How does a binder grip a site that combines an exposed strand edge, small nonpolar patches and charges of both signs? That is the problem posed by our target, a cupin domain-containing protein from Eubacteriales. Our binder is a nanobody. Every structure and outcome here is computed, not measured.

Target: MIKKQEELKVTVTEKAKGGEGVFVNEHVLVGDEFFGKGRLYAKCKLAPGHSVGNHTHTGEMEVCYFLSGEGTVECDGVETKVKAGDVNLVNPGENHAVINTGNEDLVYMALILYA

Starting binder: EVQLVESGGGLVQPGGSLRLSCAASGRTFSLKEMAWFRQAPGQEREFVAGIEFEYDSKLYADSVRGRFTNSRDNSKNTLYLQMNSLRAEDTAVYYCAAGESSDGFFSFDEDGVDYWGQGTLVTVSS

Here is the predicted structure of the unmutated complex.
């Protein structure tokens, strides 16, 4: 089975997790394609100044694998700059926010697996 | 147990508007999100729009973004869908859905839906 890019489900979240602006997800996997093992595998996009607000993952992990642009990940009040090739790994019980602090779209792959 | 009752469906011409309501009753304090799904004849049920309650994040399928507005009245446990600029492809049965787990609607996973309404028919036809 091949999924063409134009056929992928796209969602738009306003004020994701209390963040700013718009969070765009192009979904690689949906529904039963996770086999009950996760809930998100998507190419994510934040325009400059947009963000996903700080939130905690409970009973699950998240990987954010950055593909292009520059941004900032916040965890426990500590801000760390990220760029293409960097990874934000969020273990169960940990928190993070993802902020586009750059001048171009921040693009990354997000994967959420259940613990 | 939670019960969901949709209303506001009907027949409308292309370009028209409808407002759907979903009233939640019962043990609604346990709900963490509510959403609209729709199913056209011969098609899989698909996510339309949702709200997660902790952050009031509003999620939309790209196909309805800018045309549909999702909102809720926390005091009455009622979810609304304002549908503008309706098109023939919006014709479907619209279902209210609710979940006790947060972030269930990000995966489009119907298994994350704990409660379904009975549905309300929207027909967009000239």

Numbering is sequential along each chain, not by an antibody scheme, and residues are the binder's unless marked as the target's. Initially, Lys58, Tyr60 and Asp62 pair backbone to backbone with target Glu14, Val12 and Val10, while the CDR3 loop lies against target His27, Val30 and Arg39.

## Round 1

Problem: How would Phe106 to Glu, Ser107 to Gly and Asp109 to Thr, all in CDR3, change engagement with the target?

Solution: Predicted engagement strengthens, and we keep all three. Phe106 only grazes target His27, whereas Glu106 forms a salt bridge with target Arg39. Gly107 largely gives up serine's contact with that arginine. Thr109 rests against target Val30 and Gly31 and removes a negative charge near target Asp32. Better charge matching plausibly explains the gain.

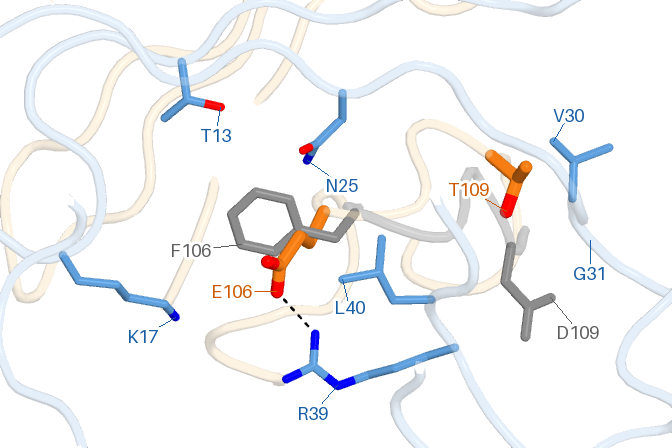
Asp109 to Thr and Phe106 to Glu near target Val30, Gly31 and Arg39, with old side chains gray, new ones orange and target residues blue. The close-ups each come from a single predicted structure, whose polar contacts are dashed; some don't hold up in repeat predictions, and the text doesn't count them.

## Round 2

Problem: In which direction do Ser57 to His, Lys58 to Thr and Asp103 to Glu push binding?

Solution: Sharply downward, in the prediction. Beforehand, Ser57 in CDR2 hydrogen-bonds to the backbone of target Lys15 and Lys17, and Asp103 in CDR3 forms salt bridges with target Lys17 and Arg39. Larger side chains may not fit, but the variant cannot be placed reliably enough to tell.

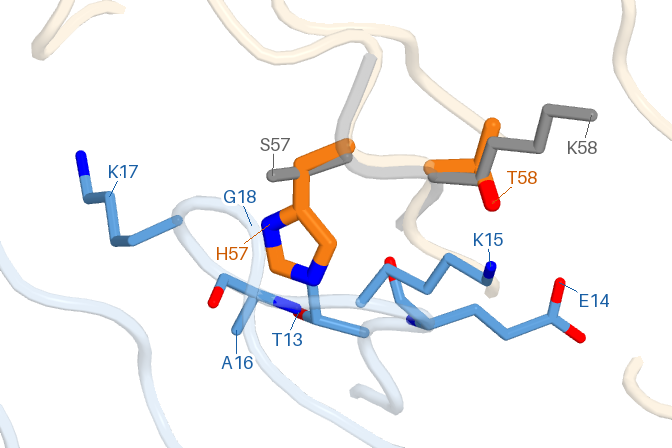
Ser57 to His and Lys58 to Thr, overlaid on the earlier pose beside target Thr13 through Gly18.

## Round 3

Problem: Does a variant with Gly99 to Ala, Ser101 to Arg and Phe108 to Pro bind more strongly than the best design so far?

Solution: Yes, it is predicted stronger, and we carry it forward. Pro108 keeps phenylalanine's contacts with target Thr11 and His27 but not Lys9 and Val30. Thr109 loses its packing, while the Gly107 backbone gains a hydrogen bond to target His27. Positions 99 and 101 make no lasting contact. Proline and alanine may help by restricting CDR3's flexibility.

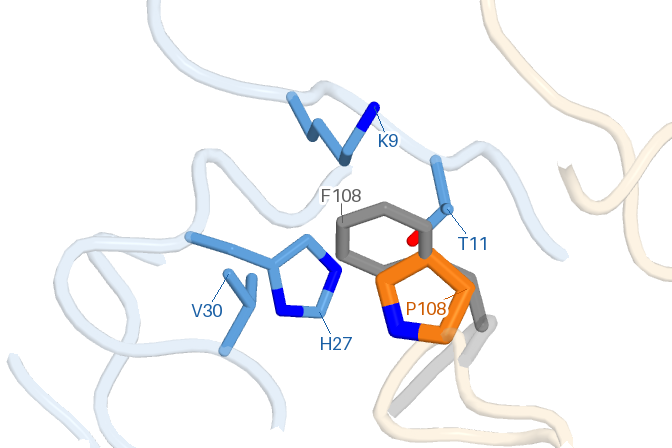
Phe108 to Pro beside target Lys9, Thr11, His27 and Val30.

## Round 4

Problem: How do Tyr55 to Gln, Asp56 to Lys and Pro108 to Leu alter the interaction?

Solution: The modelled interaction is diminished. Gln55, like tyrosine, lies against target Lys17 and Gly18, and Lys56 loses a glancing contact with target Glu14. Leu108 regains target Lys9 and Val30, but Gly107's hydrogen bond disappears. Loop shape may matter more than added nonpolar contact.

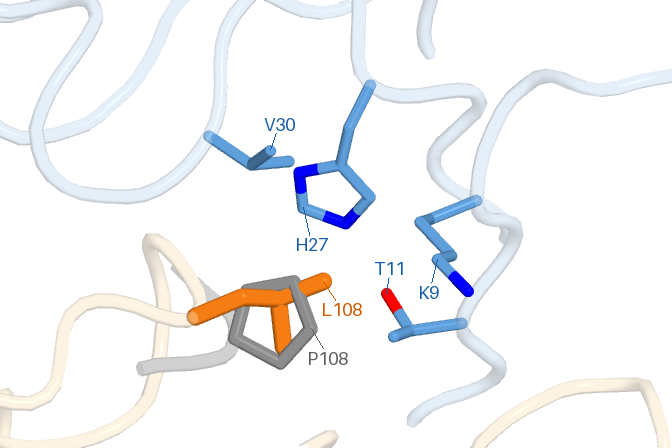
Pro108 to Leu beside target Lys9, Thr11, His27 and Val30.

## Round 5

Problem: Are Tyr55 to Arg, Asp103 to Thr and Pro108 to Thr predicted to improve on the best design so far?

Solution: No, they are a large step backward. Arg55 adds hydrogen bonds to the backbone of target Lys17 and Asn54, but Thr108 only brushes the surface. Neutral Thr103 loses aspartate's salt bridges, a cost that a new bridge from Glu106 to target Lys17 may not cover.

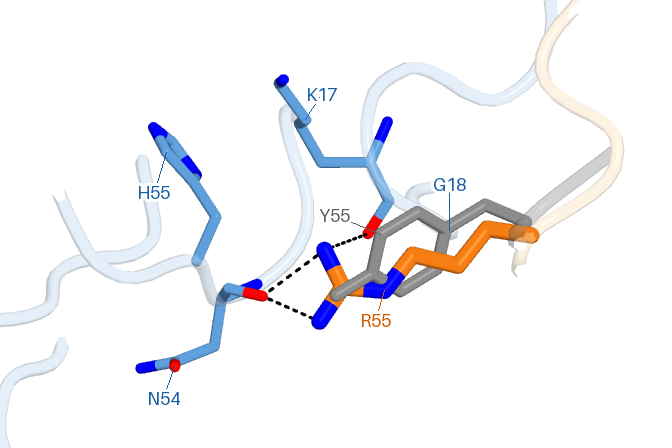
Tyr55 to Arg beside target Lys17, Gly18 and Asn54.

## Round 6

Problem: How would Ser57 to Gln, Asp103 to Pro and Pro108 to Thr change engagement?

Solution: Computed engagement weakens greatly. Gln57 keeps the hydrogen bond to target Lys17 but not Lys15. Pro103 touches target Arg39 without offering a countercharge. Thr108 retains proline's contacts, yet Gly107's hydrogen bond goes. Any of these polar losses could contribute.

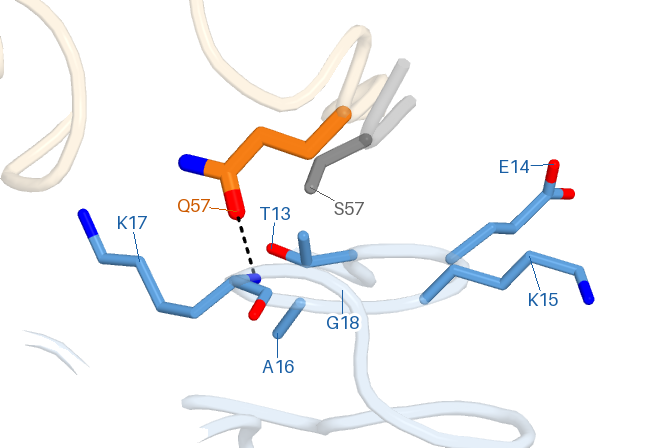
Ser57 to Gln beside target Thr13, Lys15 and Lys17.

## Round 7

Problem: Which way do Glu54 to Lys, Gly104 to Ala and Gly112 to Leu push binding?

Solution: Upward, by prediction, and we keep them. None of these positions steadily touches the target, before or after. Elsewhere, Glu106 settles against target Leu40 and Thr109 against target Gly31, while Gly107's hydrogen bond is lost, so that bond seems dispensable. Replacing glycines may stiffen CDR3, though the contacts leave the cause open.

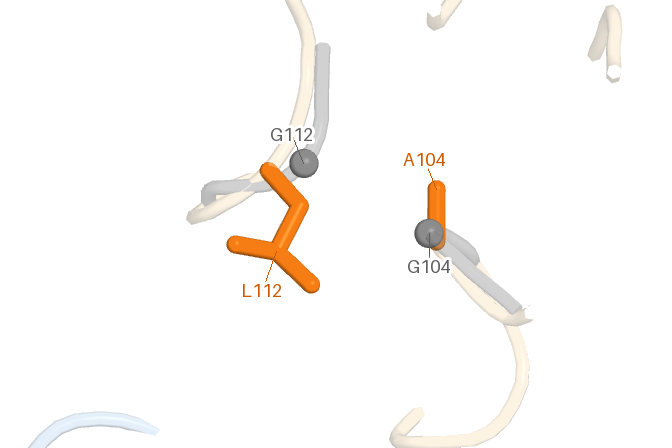
Gly112 to Leu and Gly104 to Ala, with no target residue close enough to draw.

## Round 8

Problem: Do Ser57 to Leu, Leu59 to Tyr and Thr109 to Ala make a stronger binder?

Solution: No, it is predicted to be far weaker, and no trustworthy pose emerges. Leu57 lacks serine's hydrogen-bonding hydroxyl. The packing of Leu59 on target Thr13, and of Thr109 on target Val30 and Gly31, may also suffer.

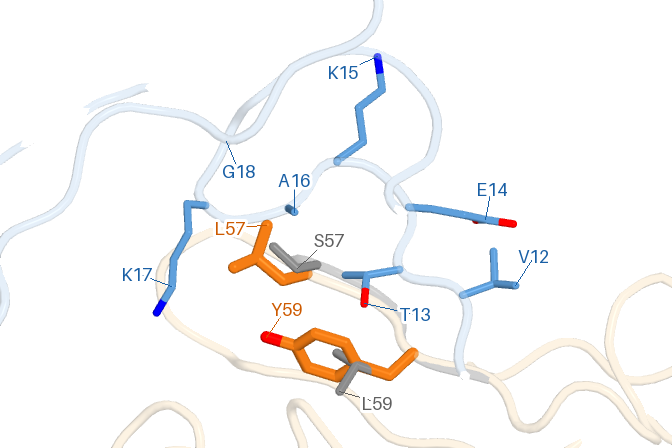
Ser57 to Leu and Leu59 to Tyr, overlaid on the earlier pose beside target Val12 through Gly18.

## Round 9

Problem: How do Arg101 to Tyr, Glu106 to Phe and Gly107 to Arg alter the interaction?

Solution: The computed interaction is greatly diminished. Tyr101 removes a positive charge near target Arg39, but Arg107 brings another while hydrogen-bonding to target Gly38 and Tyr114. Phe106 trades the salt bridge with target Arg39 for packing against target Thr13 and Lys17. This basic patch seems to prefer an acidic partner.

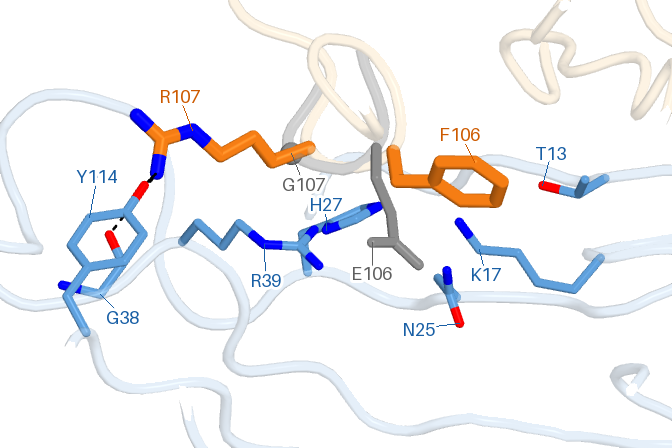
Glu106 to Phe and Gly107 to Arg near target Lys17, Gly38, Arg39 and Tyr114.

## Round 10

Problem: Should we expect an improvement from Ser57 to Leu, Leu59 to Arg and Asp103 to Leu?

Solution: No, a large setback is predicted. The pose is too uncertain to read, but leucines can supply neither Ser57's side-chain hydrogen bonding nor Asp103's charge, a likely reason.

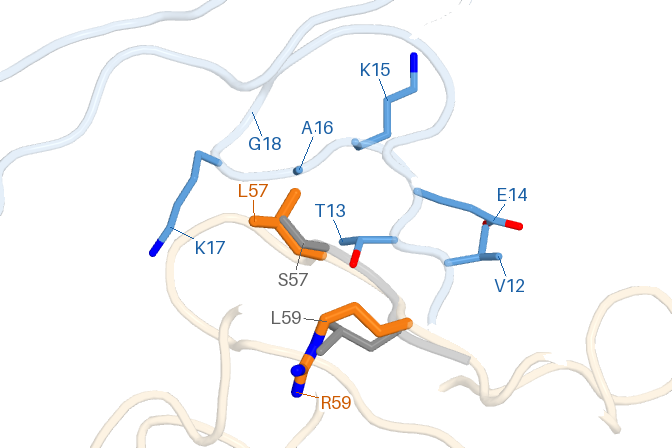
Ser57 to Leu and Leu59 to Arg, overlaid on the earlier pose beside target Val12 through Gly18.

## Round 11

Problem: How would Leu59 to Phe, Arg101 to Tyr and Pro108 to Phe change engagement?

Solution: Modelled engagement weakens sharply. Phe59 still meets target Thr13, Tyr101 removes a like charge near target Arg39, and Phe108 exchanges target His27 for Lys9 and Val30. These contacts hardly explain such a fall; altered CDR3 shape is one possibility.

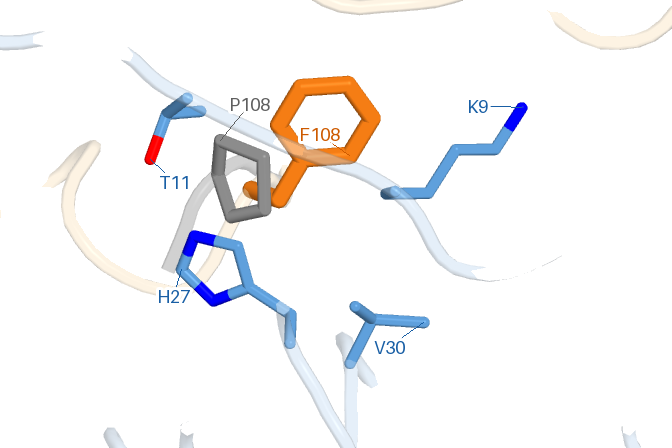
Pro108 to Phe beside target Lys9, Thr11, His27 and Val30.

## Round 12

Problem: Where do Phe29 to Ser and Ser30 to Ile in CDR1, with Ser102 to Glu in CDR3, push binding?

Solution: Predicted binding roughly stays put, so we do not adopt them. Neither old nor new residues hold a target contact. A salt bridge appears between Glu52 and target Lys17, without evident net benefit.

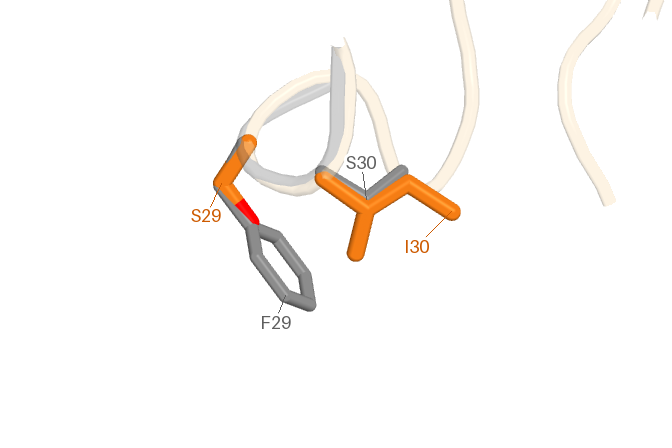
Phe29 to Ser and Ser30 to Ile, with no target residue near enough to show.

## Round 13

Problem: Is the variant with Ser57 to Gly, Arg101 to Lys and Asp103 to Arg a stronger binder?

Solution: No, it is computed to be much weaker. Gly57 loses serine's hydrogen bonds, and Lys101 makes no lasting contact. Arg103 finds hydrogen bonds to target Thr56 and His57 but sets a positive charge against target Lys17 and Arg39, probably turning attraction into repulsion.

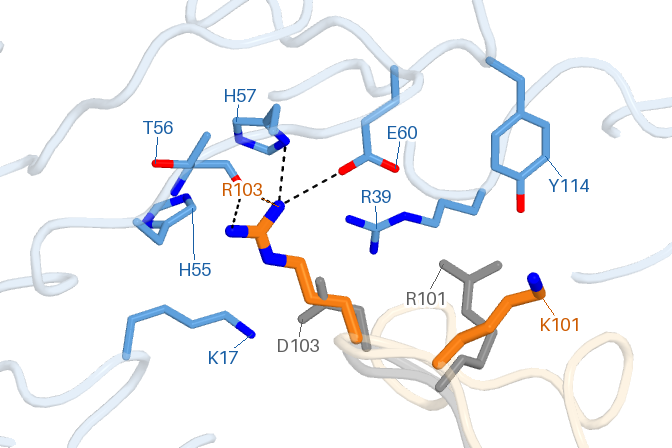
Asp103 to Arg and Arg101 to Lys near target Lys17, Arg39, Thr56 and His57.

## Round 14

Problem: How do Tyr55 to Gln, Ser57 to Trp and Leu59 to Pro alter the interaction?

Solution: The predicted interaction is severely diminished. Gln55 leaves the target, Trp57 trades hydrogen bonds for packing against target Thr13 and Ala16, and Pro59 scarcely makes contact. Lys58 also loses its backbone pairing with target Glu14, suggesting that proline or tryptophan distorts the paired strands.

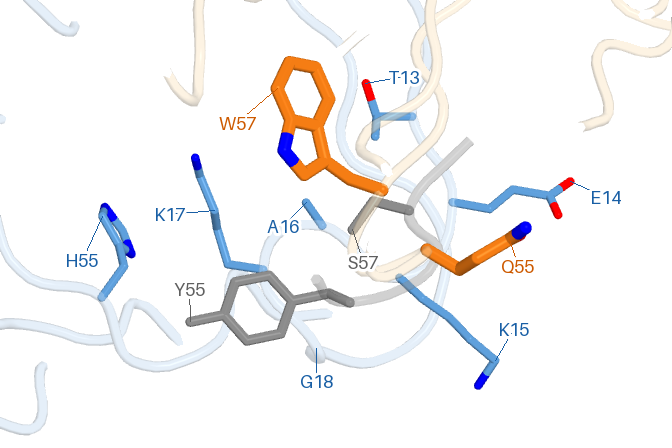
Ser57 to Trp and Tyr55 to Gln beside target Thr13, Ala16, Lys17 and Gly18.

## Round 15

Problem: Are Tyr55 to Lys, Ser57 to Ile and Glu106 to Gly predicted to be an improvement?

Solution: No, they are a long step backward, with no dependable pose. The variant gives up the ring against target Lys17 and Gly18, the hydroxyl beside that loop and the carboxylate facing target Arg39. Each loss could matter.

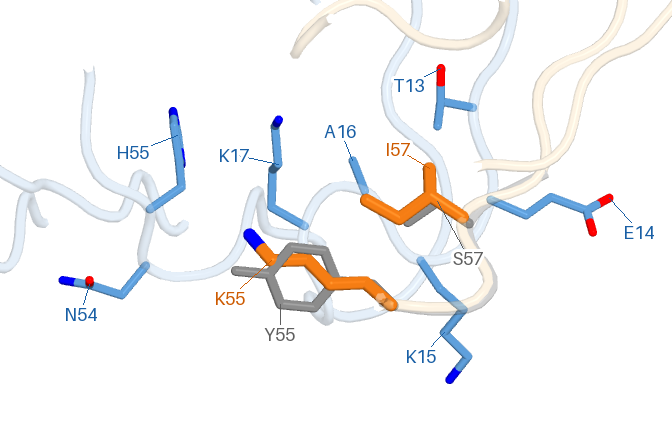
Tyr55 to Lys and Ser57 to Ile, overlaid on the earlier pose near target Lys15, Lys17 and Asn54.

## Round 16

Problem: How would Lys54 to Arg, Asp56 to Gly and Ser102 to Glu change engagement?

Solution: Predicted engagement is about unchanged, and we leave them out. Tyr60 gains a contact with target Glu14, but the replaced positions hold none before or after, which may explain their tolerance.

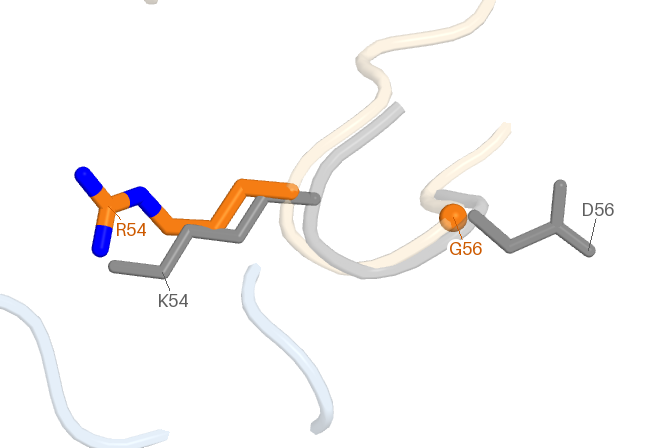
Lys54 to Arg and Asp56 to Gly, with no target residue within drawing range.

## What this target wants

The best design combines rounds 1, 3 and 7. It is predicted to bind far better than the start, with a confidently modelled interface.

Final binder: EVQLVESGGGLVQPGGSLRLSCAASGRTFSLKEMAWFRQAPGQEREFVAGIEFKYDSKLYADSVRGRFTNSRDNSKNTLYLQMNSLRAEDTAVYYCAAAERSDAFEGPTEDLVDYWGQGTLVTVSS

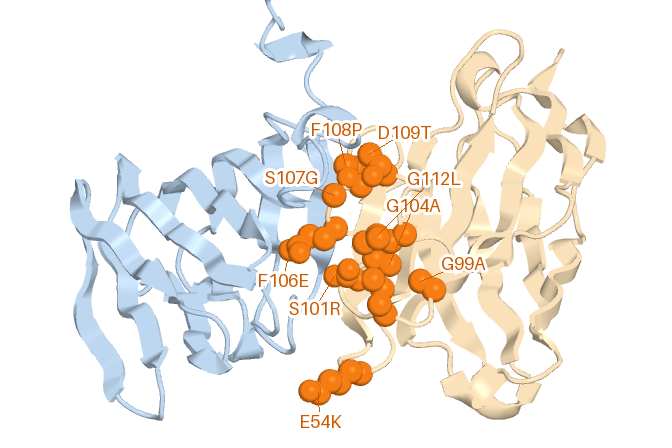
The whole final complex, with the target pale blue, the binder pale orange and side chains that differ from the start as orange spheres.

Because replacements always come in groups, preferences at single positions are inferences. The predictions favor preserving the backbone pairing through Lys58, Tyr60 and Asp62, with Tyr55 and Leu59 packed alongside and small, polar Ser57 bonding to the target's loop. They favor acids facing the basic patch: Asp103 for target Lys17 and Arg39, and Glu106 for that same arginine. Nearby, they favor compact Gly107, rigid Pro108 against target Thr11 and His27, and neutral Thr109 near target Asp32.

They disfavor every tested combination that replaces Ser57 or Asp103, as well as those placing proline within the paired strand or larger side chains at 107 or 108. On this surface, matched charge and a well-shaped loop appear to count for more than extra contact.